Changing a nanobody against TusB, round by round

The target is the sulfurtransferase complex subunit TusB from Halomonas: MLHILNQRVDANCATNMLRVVAKSDEVVLIEKAVQACLKPEWTGFEQCKGRVYLLQEDLASRGLIDVAKRQTFSIVDMAGFLALSERHEQCVTWY

The starting nanobody, numbered sequentially along its chain: DVQLQASGGGSVQAGGSLRLSCVASQNGLDFLFMGWYRQVPGSQRERVALIFDDRIFYAGSVEGRFTISRDNAKNSIYLQMNNLKPEDSAVYYCRALARRTYWGQGTQVTVSS

Predicted starting complex, target first:
Amino acid sequence: MLHILNQRVDANCATNMLRVVAKSDEVVLIEKAVQACLKPEWTGFEQCKGRVYLLQEDLASRGLIDVAKRQTFSIVDMAGFLALSERHEQCVTWY
Amino acid sequence: DVQLQASGGGSVQAGGSLRLSCVASQNGLDFLFMGWYRQVPGSQRERVALIFDDRIFYAGSVEGRFTISRDNAKNSIYLQMNNLKPEDSAVYYCRALARRTYWGQGTQVTVSS
Repeated sequence: MLHILNQRVDANCATNMLRVVAKSDEVVLIEKAVQACLKPEWTGFEQCKGRVYLLQEDLASRGLIDVAKRQTFSIVDMAGFLALSERHEQCVTWY
Repeated sequence: DVQLQASGGGSVQAGGSLRLSCVASQNGLDFLFMGWYRQVPGSQRERVALIFDDRIFYAGSVEGRFTISRDNAKNSIYLQMNNLKPEDSAVYYCRALARRTYWGQGTQVTVSS
């Protein structure tokens, strides 16, 4: 399953998402959620290590591209996001 | 639960045009993206055209020939397919993402040489 979060990672929906993320699931952070790159201590990064992606377009609109690259976060562009959504049978948005 | 209904498929000669429609059954849903995929038997589904927010994405093989548009009042998207080629023959599927992923039933497009 692909989980899509568009809220800040301290929001209740992010906490609820982390309760149900399975080992084979992936997470993509879009919109406000890309600000998690400023919060590397967020438990979702460790719980889902190697399976969290930040949308490039939303990082760019917030001036966060360089921060995300310095922290070595996985960044996907629109084509990469669509490919993530295609490699899973189901996607769920958390908002 | 959301149902997507695709229509507008048919048979046309090469160089012809068709317009596909996809209507969502539930009003008031905000879709993260909507768009079209196509599939030839024995192959994987291919992304054709999608609307994500105000951005539009086209496969290279259809760019300049196909145009996707959205009518929010009708919860609908359209695919205008011009200068159709035999290689465009496929079942076309509407896909939408809101809270979950939804797929429409396919509509057949057949382009004769």

All structures and shifts in binding described here are computed predictions, and none has been checked by experiment.

In round 1, F52V + R99V + R100S is predicted to bind more weakly than the starting design, which remains the running best. In the binder's CDR2, F52 lies against target L55, M78 and F81, while the smaller valine reaches only M78 and L82. In CDR3, V99 keeps the backbone hydrogen bond to target T93 but replaces a hydrogen bond to target Y95 with packing, and S100 gains a bond to the backbone of target C91. Reduced hydrophobic coverage may be the cost, though the three changes cannot be separated.

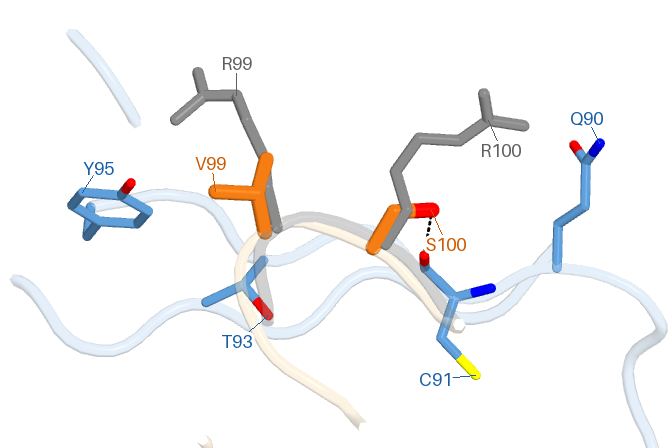
R99V + R100S near target Q90, C91, T93 and Y95, with old side chains in gray, new ones in orange and target residues in blue. Each close-up shows one of several predicted models, with close polar atoms joined by dashes; some don't hold up in repeat predictions, and the text doesn't count them.

Round 2 tries L32I in CDR1, and predicted affinity is essentially unchanged. Leucine touches target I4, I30 and F81, whereas isoleucine keeps only F81. Binder F57 meanwhile picks up target M78, which may compensate. The change is not kept.

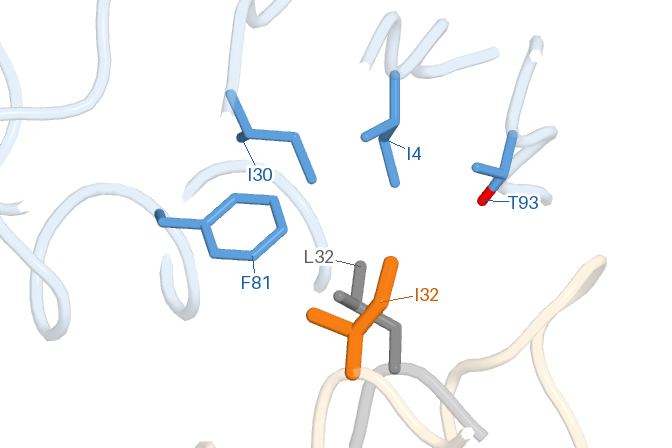
L32I with target I4, I30, F81 and T93.

With L50F + F52H + T101Y in round 3, predicted affinity decreases. F50 in CDR2 makes fuller contact with target L82, and Y101 in CDR3 trades a hydrogen bond to the target C91 backbone for packing against F81, S85 and C91. H52 bonds to target D58 but leaves L55 and F81. Elsewhere, binder L32 and F33 lose hydrophobic contacts, and binder D53 ends up near the like-charged target D58. The added aromatic contacts apparently do not repay these costs.

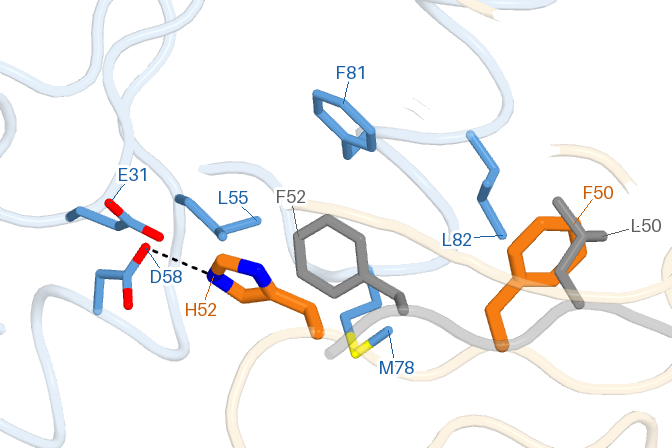
F52H + L50F with target E31, L55, D58, M78, F81 and L82.

Round 4 makes the CDR1 change G28I, and the design is predicted to bind more tightly. Neither residue touches the target consistently, so direct contacts do not explain the gain. Replacing a flexible glycine may steady the loop, and binder L50 now settles against target L82. G28I joins the running best.

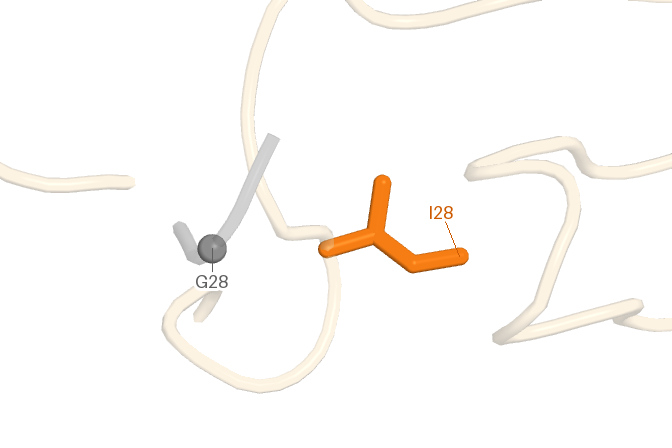
G28I, with the old binder laid onto the new pose and no target residue near enough to draw.

L32F + T101R, in round 5, is predicted to bind much more weakly. F32 retains target I30 and F81 but loses I4, and R101 bonds to the backbone of target H88 instead of C91. The binder shifts, breaking the salt bridge from its R55 to target E57 and bringing its D53 close to that same acid. Either larger side chain could be displacing it.

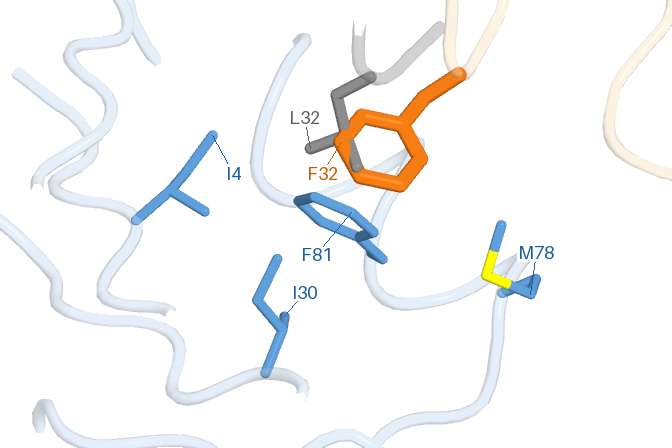
L32F with target I4, I30, M78 and F81.

Round 6 tests T101R alone, and predicted affinity again drops sharply. Threonine's hydrogen bond to the target C91 backbone has no identifiable replacement, because the complex can no longer be modelled reliably. A long, charged side chain seems to fit poorly here. This change could account for the previous round's loss without any contribution from L32F.

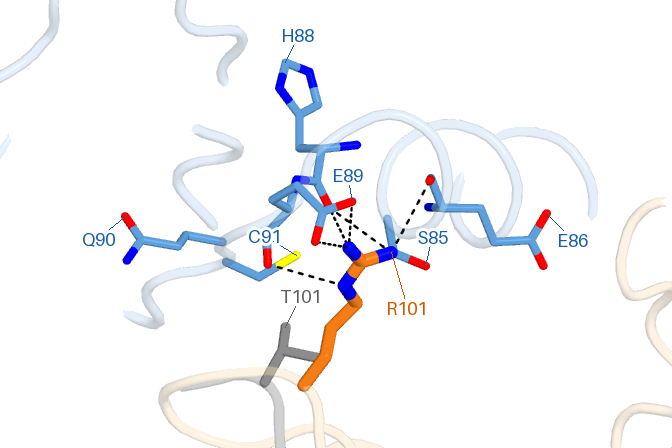
T101R with target S85, E86, H88, E89, Q90 and C91.

In round 7, D53N + R99K increases predicted affinity. D53 in CDR2 has no stable partner, while N53 rests against target M78. K99 preserves the backbone pairing with target T93 and adds packing against target Y95. Removing a negative charge that came near target D58 and E57 in earlier models plausibly helps, but neither change is tested alone. Both enter the running best.

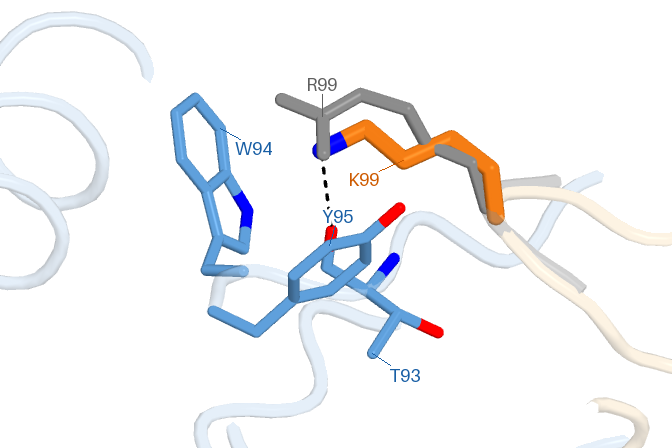
R99K with target T93, W94 and Y95.

Round 8 brings F33L + T101L, which is predicted to bind more weakly. The F33 ring in CDR1 spans target helix residues F81, L82 and S85, and leucine reaches only L82. L101 touches target C91 but lacks threonine's hydrogen bonds to that strand. Each change gives something up, so either may be responsible.

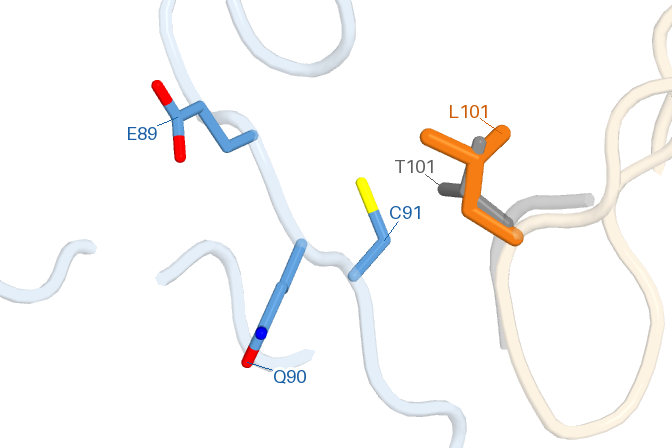
T101L with target E89, Q90 and C91.

F52L + R55K leaves predicted affinity about level in round 9. L52 covers target M78, F81 and L82 just as phenylalanine does, and K55 in CDR2 leans on target M78 like the arginine it replaces. Conserving hydrophobicity at one position and charge at the other appears sufficient to hold the interface. The running best stays as it is.

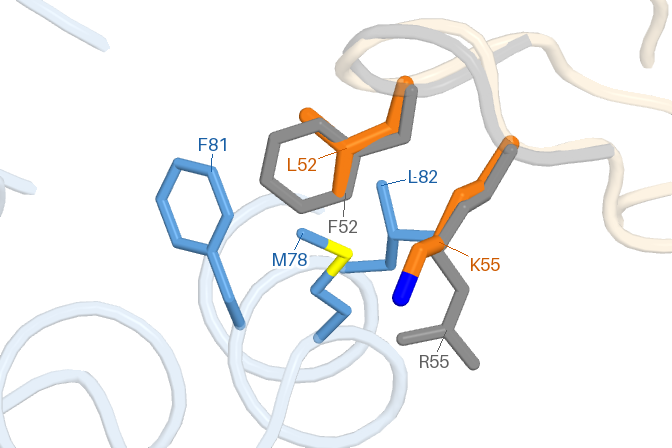
F52L + R55K with target M78, F81 and L82.

For R55P + L97V in round 10, predicted affinity decreases steeply. Proline only grazes target M78, and it may also strain the CDR2 backbone. In CDR3, L97 reaches target strand residue I4, which the shorter valine hardly meets. Binder F33 and N53 lose contacts too, suggesting a generally looser fit.

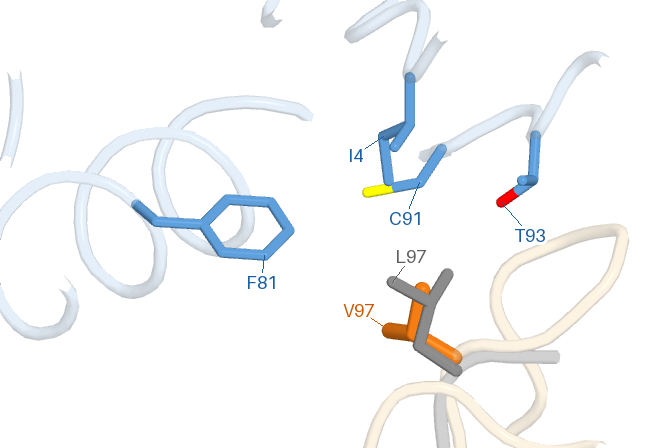
L97V with target I4, F81, C91 and T93.

Round 11 tries T101N by itself, and the design is predicted to bind more weakly. Asparagine sits against target C91 without the hydrogen bonds that threonine makes to its backbone. Binder F33, F52 and N53 also lose contacts along the target helix. In this setting, T101 seems to help seat the wider interface.

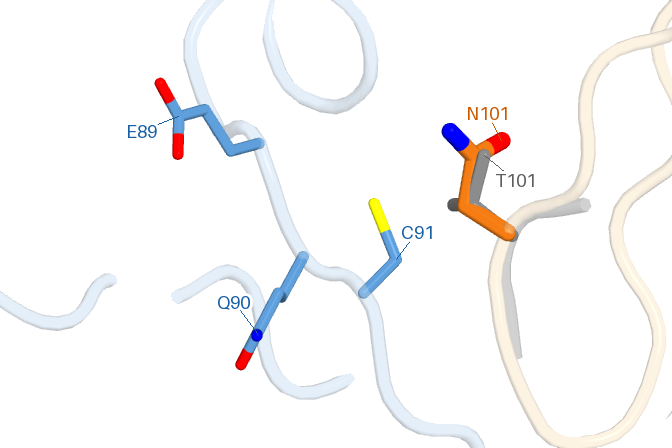
T101N with target E89, Q90 and C91.

In round 12, L50F + F57P + L97V is predicted to bind far more weakly. F50 merely keeps leucine's contact with target L82. Binder F57, in CDR2, covers target M78 and L82, whereas proline just brushes M78. V97 again falls short of target I4. Lost hydrophobic contact is a likely cause, but L97V has been paired with a proline both times, so its own cost is unknown.

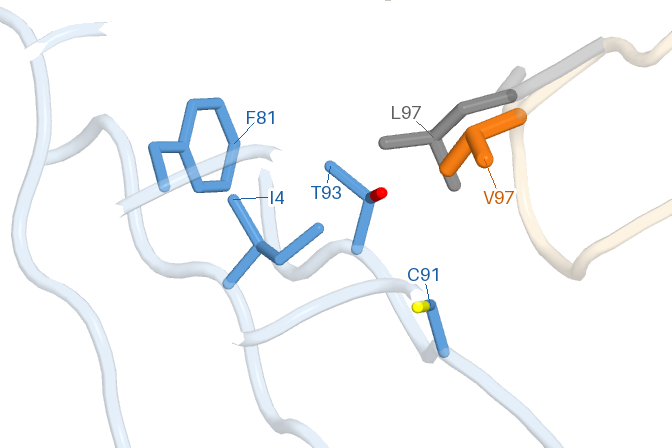
L97V with target I4, F81, C91 and T93.

L50A + R95F causes a large decrease in predicted affinity in round 13. In the running best, binder L50 touches target L82, and R95 in CDR3 hydrogen-bonds to both the side chain and backbone of target S85. The variant yields no trustworthy model of the complex. Alanine has little reach and the phenylalanine ring cannot make those bonds, so both are plausible culprits.

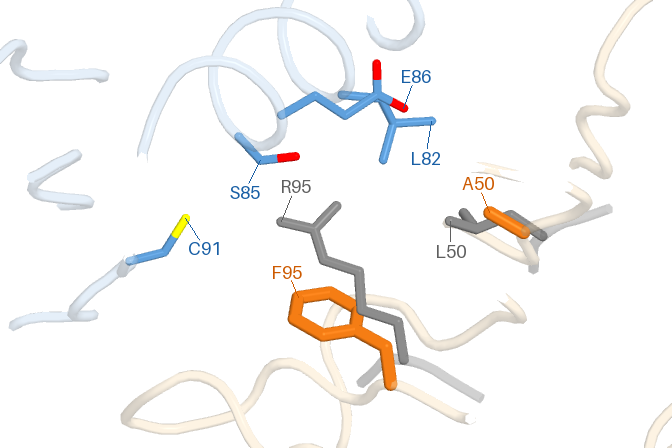
R95F + L50A with target L82, S85, E86 and C91.

Round 14 combines R55E + R95Y, and predicted affinity decreases. Binder E55 still touches target M78, but it places a negative charge on a loop facing acidic residues. Tyrosine at binder position 95 finds no lasting partner, forfeiting the bonds to target S85, and binder R47 and L50 come away from target L82. Both the charge reversal and the lost bonds may contribute.

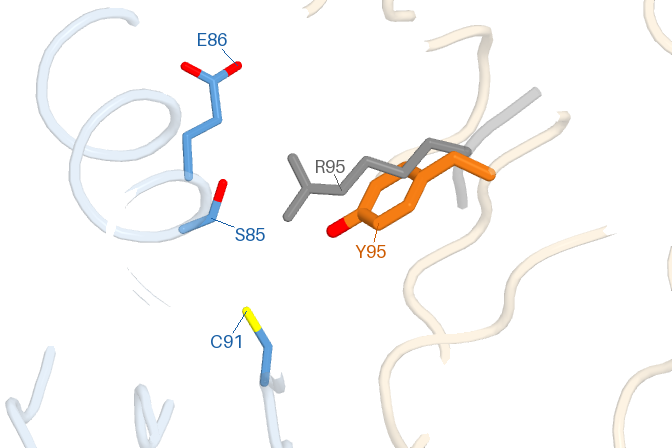
R95Y with target S85, E86 and C91.

In round 15, L32I + F52Y + T101N is predicted to bind more tightly. I32 adds target I30 to the contact with F81. Y52 keeps target M78 and F81, exchanges L82 for L55, and hydrogen-bonds to D58, while binder R55 moves from target M78 to E57. N101 again touches target C91 without threonine's bonds.

Tyrosine suits a spot where hydrophobic surface borders an acid, which makes F52Y an appealing explanation. On earlier designs, L32I alone made little predicted difference and T101N alone was unfavorable. Still, F52Y is not isolated, and the changes may depend on one another. All three pass into the running best.

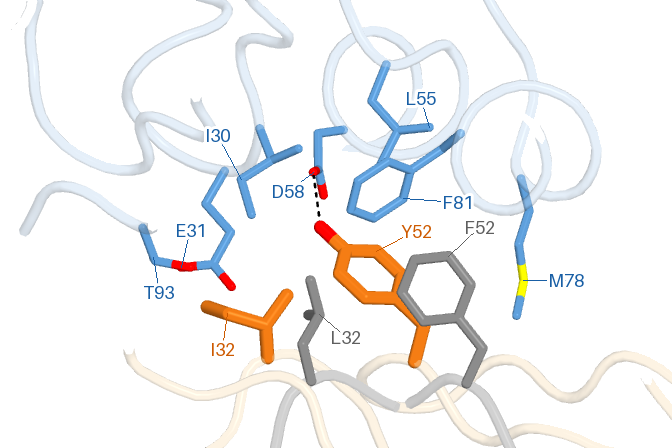
F52Y + L32I with target I30, E31, L55, D58, M78, F81 and T93.

Round 16 tests Y52R, with no clear shift in predicted affinity. Arginine gives up tyrosine's packing and hydrogen bond but forms salt bridges with target E31, E57 and D58. The position can apparently work through either the hydrophobic patch or its acidic rim. The running best keeps Y52.

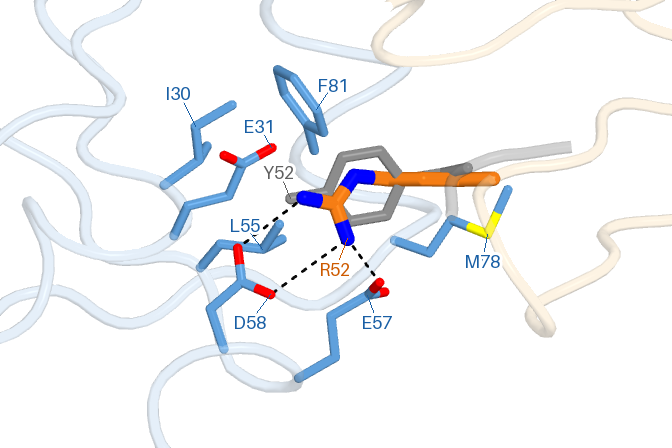
Y52R with target I30, E31, L55, E57, D58, M78 and F81.

With I32F + F33G in round 17, the design is predicted to bind much more weakly. F32 leaves target I30 and F81 for T93, and glycine has no side chain to cover target F81 and L82. The bond from binder Y52 to target D58 disappears, as does the backbone pairing of K99 with target T93. New polar contacts from CDR2 seem unable to make up for uncovering the hydrophobic patch.

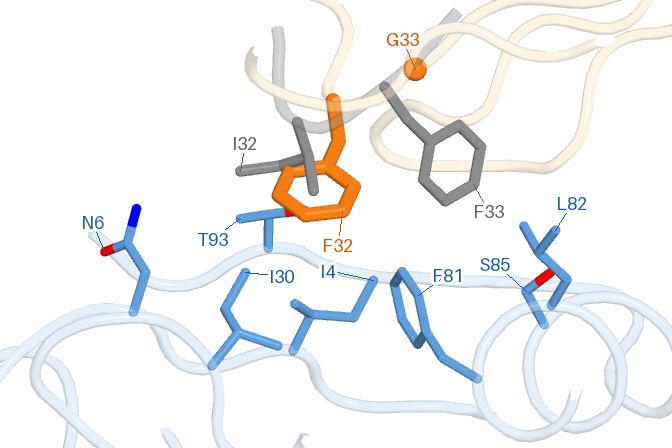
I32F + F33G with target I4, N6, I30, F81, L82, S85 and T93.

R95K alone, in round 18, decreases predicted affinity greatly. Lysine keeps the positive charge but scarcely reaches target S85, losing both of arginine's hydrogen bonds, and binder F57 slides from target L82 to M78. The reach and multiple donors of arginine's guanidinium group probably matter more than charge alone, which also fits the two aromatic replacements.

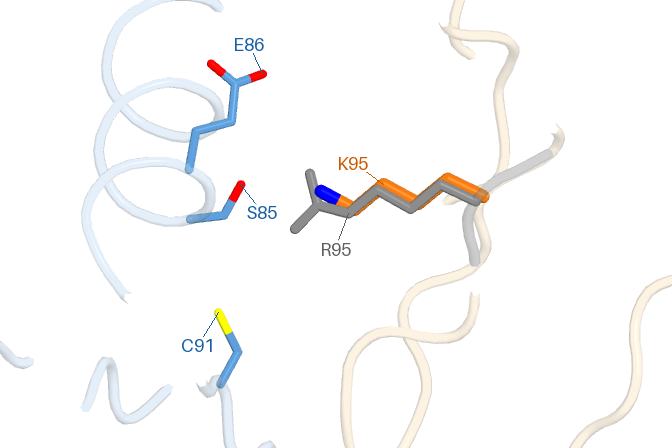
R95K with target S85, E86 and C91.

Round 19 tries F33N + N101I, and predicted affinity falls a long way. The small, polar N33 makes only glancing contact with target F81 and L82, while I101 touches target C91 as asparagine does. Binder Y52 loses target F81, and F57 loses L82. The contacts point toward the missing ring at position 33, although that change is not tested separately.

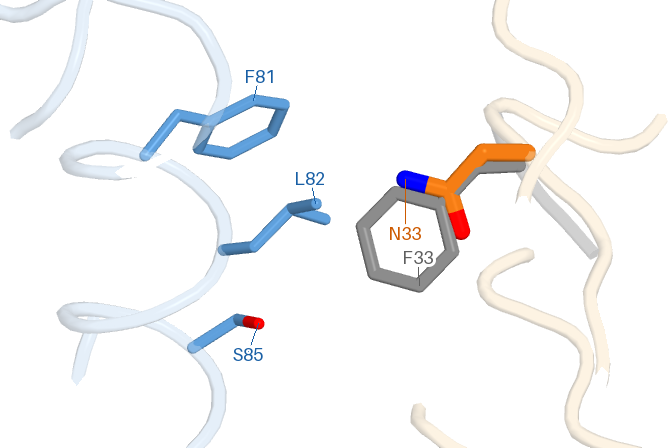
F33N with target F81, L82 and S85.

The best design overall is the one from round 15, carrying G28I + L32I + F52Y + D53N + R99K + T101N. Its interface is modelled with confidence, and it is predicted to bind far more tightly than the starting nanobody.

Its sequence is: DVQLQASGGGSVQAGGSLRLSCVASQNILDFIFMGWYRQVPGSQRERVALIYNDRIFYAGSVEGRFTISRDNAKNSIYLQMNNLKPEDSAVYYCRALAKRNYWGQGTQVTVSS

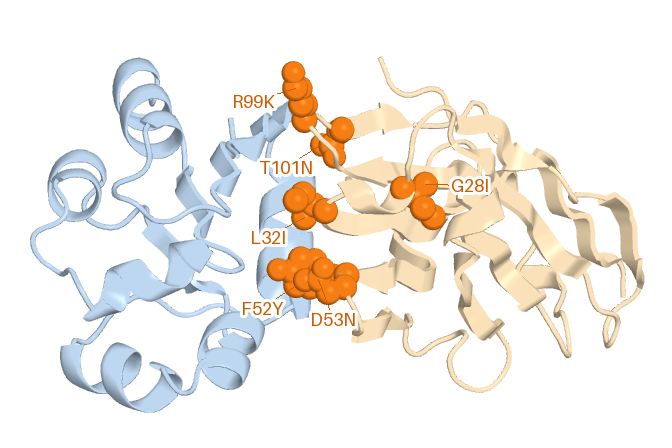
The whole final complex, with the target in pale blue, the binder in pale orange and side chains that differ from the start as orange spheres.

Against TusB, the predictions favor hydrophobic cover for target M78, F81 and L82 and the neighboring I4 and I30. The binder supplies this with aromatic rings at 33, 52 and 57 and aliphatic side chains at 32, 50 and 97. Position 52 borders target acids, where tyrosine can both pack and hydrogen-bond and arginine does about as well. Nearby, the favored design has neutral N53 and a positive R55 paired with target E57.

Polar anchors complete the modelled interface. Arginine at binder position 95 holds target S85, and framework Y37 and R47, never varied here, engage target E86. The binder backbone at 98 and 99 bonds to target T93, with K99 lying against target Y95. At binder position 101, beside target C91, the predictions favor a small polar residue: threonine, or asparagine when accompanied by I32 and Y52. Isoleucine at 28 is also favored, despite making no consistent contact.

The clearest things to avoid are replacing binder R95, even with lysine, and putting arginine at 101. Shrinking binder F33 or L97, placing proline at 55 or 57, and adding negative charge at 55 also accompany weaker predicted binding, though only in combination with other changes.